Researcher: The target is an Hpt domain-containing protein from Pseudomonas aeruginosa. Its site is mostly helical, with leucines, isoleucines and alanines lying among acidic and basic side chains, so a binder has to cover greasy surface while accommodating the charges around it.

The target sequence is: ADESEILDIFLEEADDLLENLELALGRWDGGNGDAQPLDDLLRILHTLKGGARLAGQTELGNLAHDLEQHLTDAQQQGAPWPDSLLLDAQSGLEGLQRQVDLLRERLAEDDEAGERPEPAQALVQADDTGRAVASALAELTRLAPAAGAIMAAH

The starting design, a 74-residue minibinder, is: MSEPEEILLRLKAFVDNAPDSVLKSKDDLDRVDDLFAIVYNNVKAAGDAGDKEAAESLKSIYLHHLEFRRKAMQ

Computed backbone of the complex, before any changes:
């Protein structure tokens, strides 16, 4: 139902992100020493990781995180970067694409069978989670104080 | 006690008013992702427990987060 719609939206965004990731990787291959393509890869991976985790796709999010972390470490070391790093990034992109393909296949199977074969996630303590929502919203307001001023009722 | 309508308004206000300093900071982006996940998972738990308004708000929470990520990518 609603989660299936969220997954559909995520999959369309993931397709765009993966296309952009592939293009950025290609520029990095051809622009040895240019850090801009690495910055682009990191931004795209970060976005993919966030969307995947929110859509409940832990495996995909972890793969994006691992590749993001690997490239972040390389960025902190600085150019020049070895050919093995580029091969690692290419392999990571292939893994991300495979996980998106598996998710799409699984969603199509669920629609046909009407089943949800995912292992049940533990839904945890409500009291702690209620306070966590209030704290999370407060912290978002601290990150964007203008939002708090606009929404605050006097 | 959960007021999904208020949650959505506060998330939307955040996304509309997130400063460039947040949008360009990897650490802040990670933090915002964590905060959206906390909100999403708790609203989902309320929906699973029978709060229909909470269940109906999950798509909007996801879309606000997606909008935030798109702004961060410029």

Modeller: Every structure and binding change here is a computed prediction, not an experimental observation. Each step makes a substitution in the parent, meaning the best design so far, and is compared with that parent.

Researcher: What happens with Leu35 to Lys, in the binder's third helix?

Modeller: Predicted binding is essentially unchanged, and the parent stays. Lysine lies against the target's Ala136, Glu139 and Leu140 just as leucine does, so its hydrocarbon stem can probably stand in for leucine. It forms no salt bridge with Glu139, however, and the one from binder Arg31 disappears.

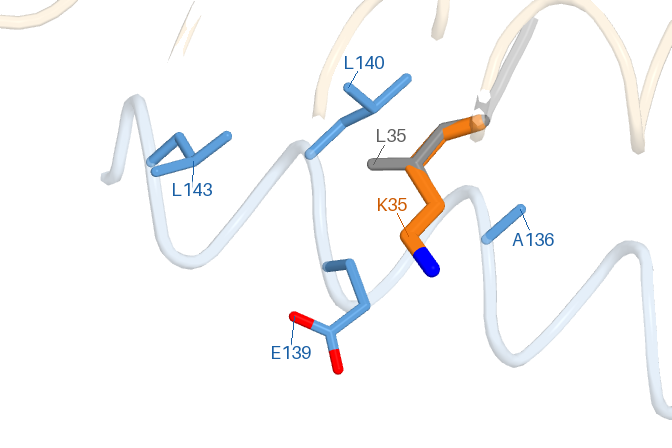
Leu35 to Lys near Ala136, Glu139 and Leu140, with the old side chain gray, the new one orange and target residues blue. These views use one predicted model apiece and draw its polar contacts as dashes; the description keeps to bonds found in a majority of the models.

Researcher: And Asp48 to Glu, in a binder loop?

Modeller: It ranks about level with the parent and is not kept. Aspartate has no consistent contact with the target. The longer glutamate comes near the target's Glu3, but this meeting of like charges has no evident cost.

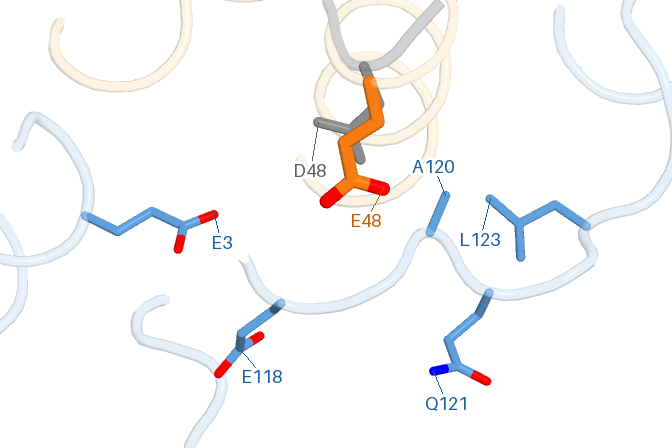
Asp48 to Glu, with target Glu3, Glu118 and Gln121.

Researcher: What about Ala13 to Val, in the first helix?

Modeller: The predicted effect is neutral, so alanine stays. Valine keeps alanine's contacts with target Ala147 and Met151 and also reaches Ile150. There seems to be room for a larger side chain, but little reward for filling it.

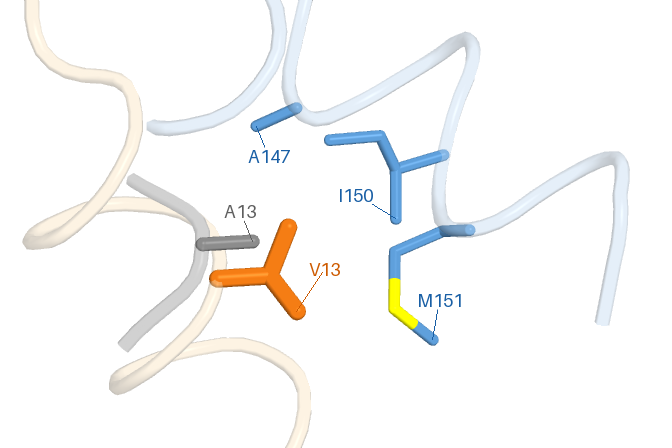
Ala13 to Val beside target Ala147, Ile150 and Met151.

Researcher: How does Lys44 to Ile fare, in the third helix?

Modeller: The modelled interaction gets weaker, and lysine is retained. It rests against target Glu3 and forms a salt bridge with it, whereas the shorter, uncharged isoleucine only grazes that residue. Binder His65 also loses contact with target Gly50. The missing charge pair is the likeliest cause.

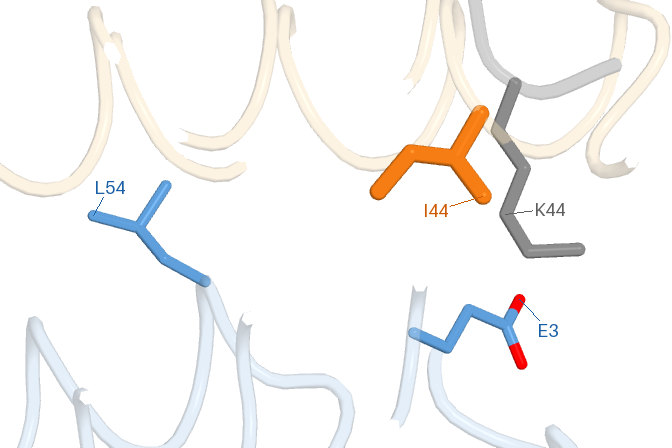
Lys44 to Ile, with target Glu3 and Leu54.

Researcher: Back in the first helix, what does Leu9 to Val do?

Modeller: It leaves predicted binding about the same, and the parent stands. Valine still meets target Met151, as leucine does. A hydrogen bond from binder Arg10 to target Thr141 drops out without apparent penalty.

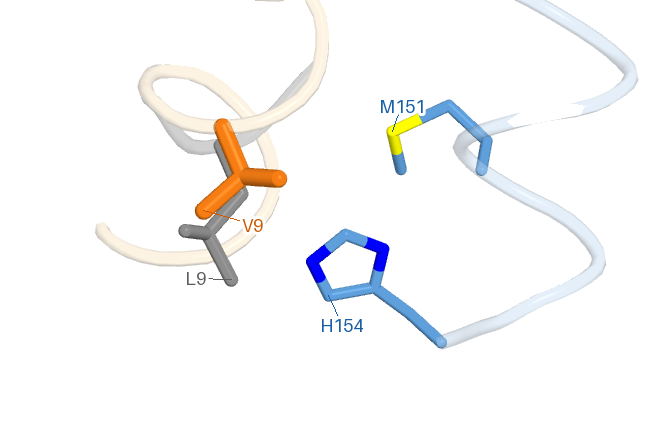
Leu9 to Val near target Met151 and His154.

Researcher: And Asp28 to Pro, early in the third helix?

Modeller: The predicted effect is strongly negative, and the substitution is dropped. Aspartate only brushes target Leu143, but the proline variant cannot be placed reliably on the target, so its contacts are unknown. Proline restricts the backbone and lacks an amide hydrogen, so it may disturb a helix that supplies much of the interface.

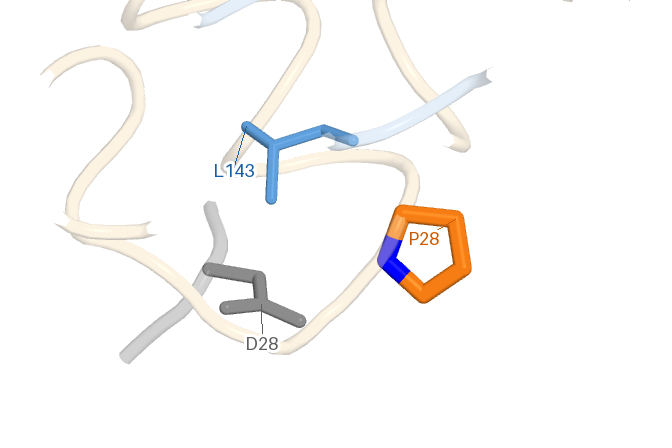
Asp28 to Pro near target Leu143, with the variant overlaid on the parent's pose.

Researcher: What comes of Leu9 to Ala?

Modeller: The ranking hardly moves, so leucine remains. Even alanine keeps the contact with target Met151. Since leucine, valine and alanine all perform alike, side-chain size seems to matter little here.

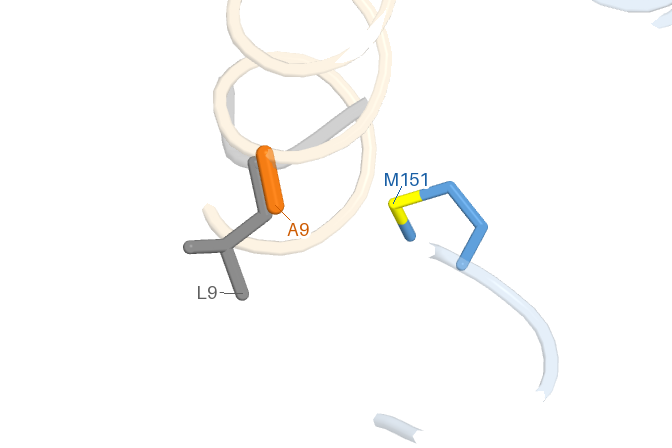
Leu9 to Ala beside target Met151.

Researcher: And Ala13 to Ser?

Modeller: Predicted binding is unchanged, and the parent stays. Serine keeps the contact with target Met151 and replaces alanine's nonpolar contact with Ala147 by a hydrogen bond to that residue's backbone. A hydroxyl gives up water to make such a bond, which may be why nothing is gained.

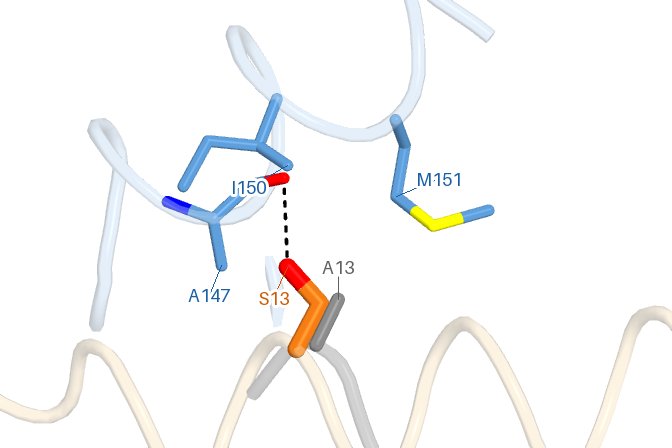
Ala13 to Ser, with target Ala147, Ile150 and Met151.

Researcher: In the fourth helix, what is the effect of Lys59 to Tyr?

Modeller: This variant ranks lower and is set aside. Lysine forms a salt bridge with target Glu5, while tyrosine settles against Ile6 and Ile9. Meanwhile binder Leu63 loses target Ile9, and binder His65 loses Gly50. The ring's new packing apparently cannot repay the lost charge pair and the neighbouring contacts.

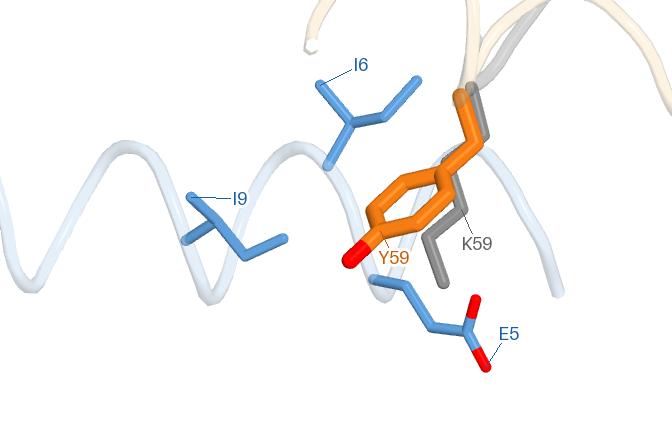
Lys59 to Tyr near target Glu5, Ile6 and Ile9.

Researcher: What about Arg10 to Ser, in the first helix?

Modeller: There is no appreciable change in predicted binding, and arginine is kept. It hydrogen-bonds to target Thr141 and the backbone of Leu137. Serine loses these bonds but still touches Leu137, and binder Leu29 slips away from target His46. The bonds seem to be worth little, perhaps because water can satisfy the same groups.

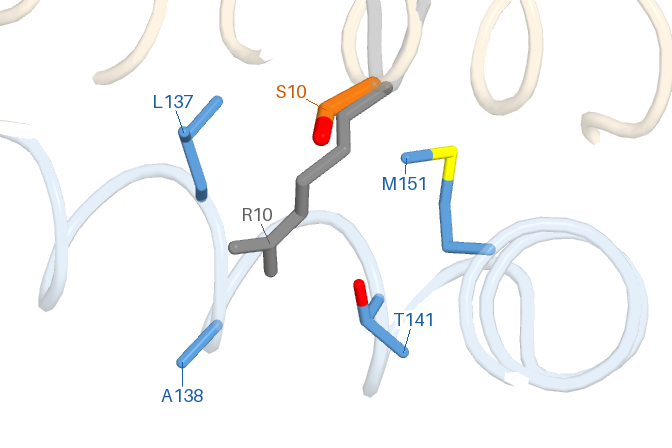
Arg10 to Ser, with target Leu137, Ala138 and Thr141.

Researcher: How does Tyr62 to Phe turn out, in the fourth helix?

Modeller: The modelled interaction gets stronger, and this variant becomes the parent. Tyrosine sits among the target's Ile6, Ile9, Phe10 and Leu54. Phenylalanine keeps all of them and adds Ala55. The only chemical difference is the hydroxyl, and removing it plausibly suits such a nonpolar patch. The gain comes despite binder Arg10 losing its bond to Thr141 and binder Leu29 leaving His46.

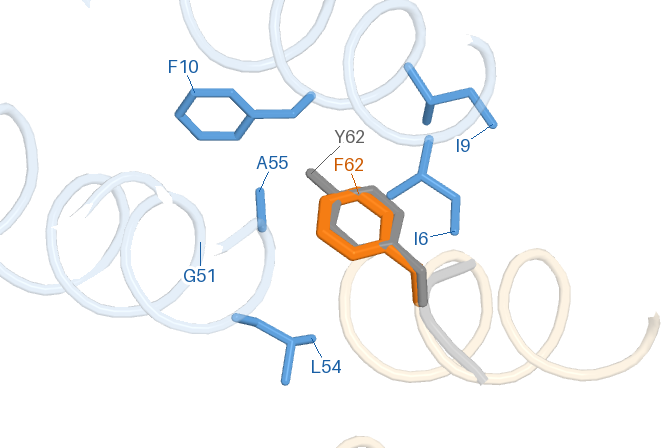
Tyr62 to Phe among target Ile6, Ile9, Phe10, Leu54 and Ala55.

Researcher: And Met73 to Asn, near the binder's C-terminus?

Modeller: Predicted binding is reduced, so methionine stays. Its flexible, nonpolar chain lies against target Leu17 and Thr47. Asparagine makes only glancing contact with these and with Arg43 and Ile44, probably being too short and polar to cover that surface.

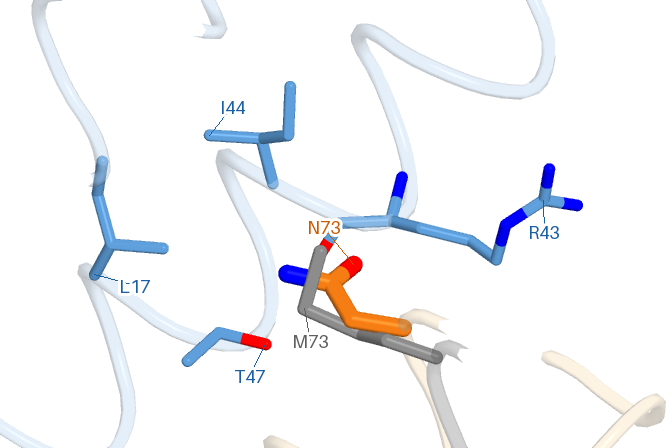
Met73 to Asn near target Leu17, Arg43, Ile44 and Thr47.

Researcher: What follows from Asp30 to Ser, in the third helix?

Modeller: The predicted effect is negative, and the parent is retained. Aspartate lies against target His46 and hydrogen-bonds to it, whereas serine scarcely reaches it. The carboxylate appears to offer reach and bonding that a small hydroxyl cannot match.

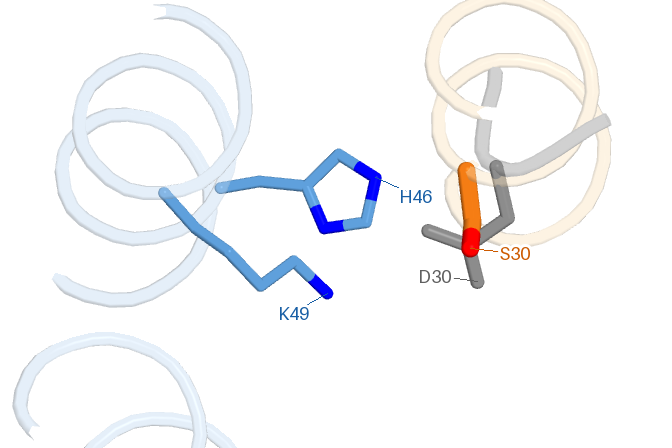
Asp30 to Ser, with target His46 and Lys49.

Researcher: Further along that helix, what about Leu35 to Phe?

Modeller: It ranks below the parent, so leucine stays. Phenylalanine meets the same target residues, Ala136, Glu139 and Leu140, and binder Leu29 even regains His46, so the contacts do not explain the decline. Since lysine is tolerated here, the position may suit a flexible chain better than a rigid ring.

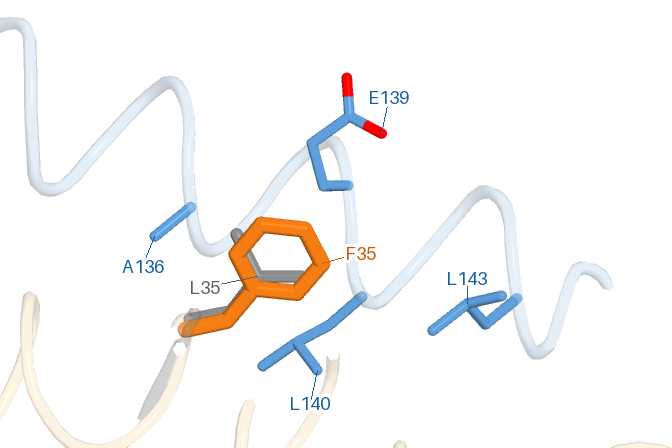
Leu35 to Phe beside target Ala136, Glu139 and Leu140.

Researcher: What does Arg69 to Ser do, in the fourth helix?

Modeller: Predicted binding is greatly improved, and this becomes the parent, carrying Phe62 with it. Arginine lies against target His46 and Thr47 and hydrogen-bonds to Thr47, while serine keeps only a simple contact with Thr47. Elsewhere, binder Leu29 regains His46 and binder Ile7 reaches target Leu137, although binder Lys26 comes near the like-charged target Lys49. One reading is that a bulky cation is awkward near the target's His46 and Arg43, and removing it lets the binder seat better.

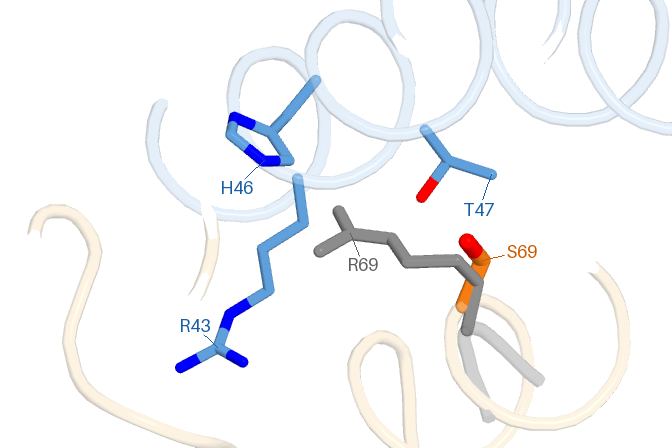
Arg69 to Ser, with target Arg43, His46 and Thr47.

Researcher: What does Asp30 to Ser do in this parent?

Modeller: The modelled interaction gets much weaker, and aspartate is kept. Here it forms a salt bridge with target Lys49 as well as touching and hydrogen-bonding to His46, and serine only skims these residues. Binder Phe62 also loses Ala55, while binder Lys26 moves away from Lys49. The penalty is larger than before, plausibly because aspartate now has a charge pair to lose too.

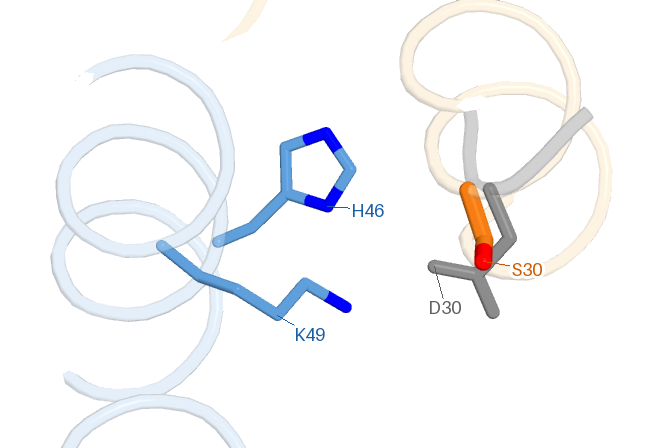
Asp30 to Ser in the Ser69 parent, beside target His46 and Lys49.

Researcher: And Ala37 to Asp, in the third helix?

Modeller: It ranks lower, leaving the parent in place. Alanine makes faint contact with target Leu54. Aspartate only grazes Leu54 and Arg53, forming no salt bridge, and binder Lys59 loses a contact with target Ile9. An unpaired charge beside a leucine may be the cost, though such light contacts leave that uncertain.

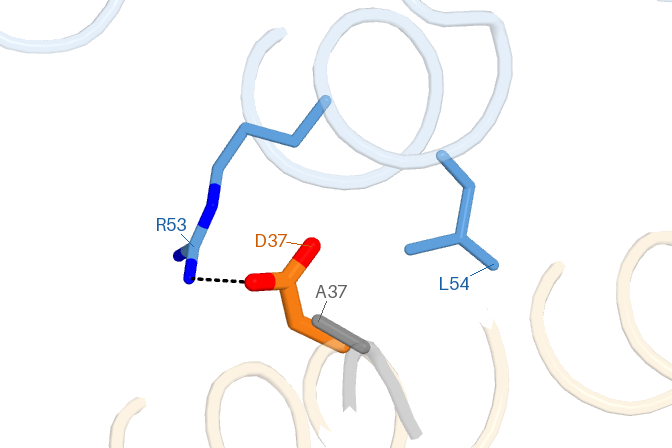
Ala37 to Asp near target Arg53 and Leu54.

Researcher: What happens with Phe14 to Leu, in the first helix?

Modeller: Predicted binding is reduced, and phenylalanine stays. Its ring spans target Leu140 and Ala144, whereas leucine reaches only Leu140, and binder Ile7 loses target Leu137. Being hydrophobic is apparently not enough here without the ring's breadth.

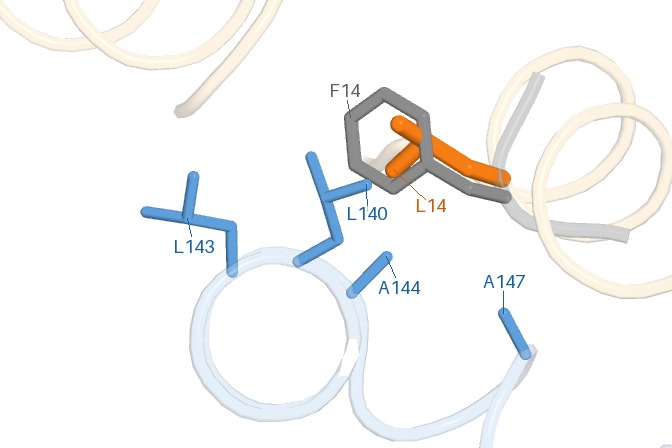
Phe14 to Leu, with target Leu140, Leu143, Ala144 and Ala147.

Researcher: Which design comes out best overall?

Modeller: The one combining Tyr62 to Phe with Arg69 to Ser. It ranks far higher than the start, and its interface is predicted with confidence.

Its sequence is: MSEPEEILLRLKAFVDNAPDSVLKSKDDLDRVDDLFAIVYNNVKAAGDAGDKEAAESLKSIFLHHLEFSRKAMQ

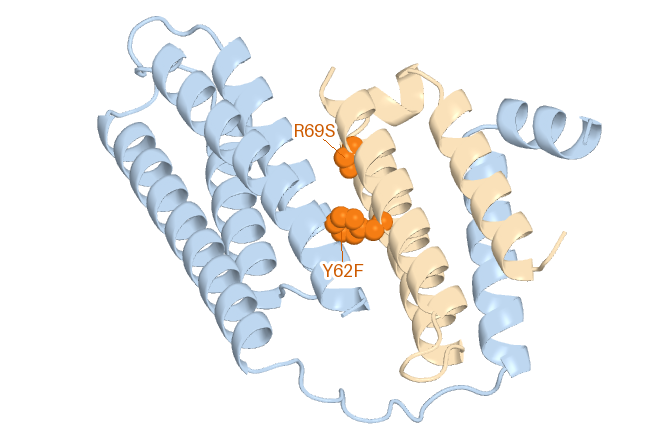
The final complex, with the target pale blue, the binder pale orange and the substituted side chains, Phe62 and Ser69, as orange spheres.

Researcher: So what does this target want from a binder?

Modeller: The predictions favor nonpolar side chains matched in shape to each patch. On the binder, that means Phe62, without a hydroxyl, against the target's Ile6, Ile9, Phe10, Leu54 and Ala55, the broad ring of Phe14 across Leu140 and Ala144, and the long Met73 over Leu17 and Thr47. Around these they favor well-paired charges: binder Asp30 with target His46 and Lys49, Lys44 with Glu3, and Lys59 with Glu5. At binder position 69, facing Thr47, small serine does much better than arginine, even at the price of a hydrogen bond.

Binder positions 9, 10, 13 and 48 tolerate the substitutions tried but gain nothing from them. The predictions argue against proline at 28, an aromatic ring at 35 and aspartate at 37, and against giving up the salt bridges to the target's Glu3 and Glu5 for hydrophobic side chains.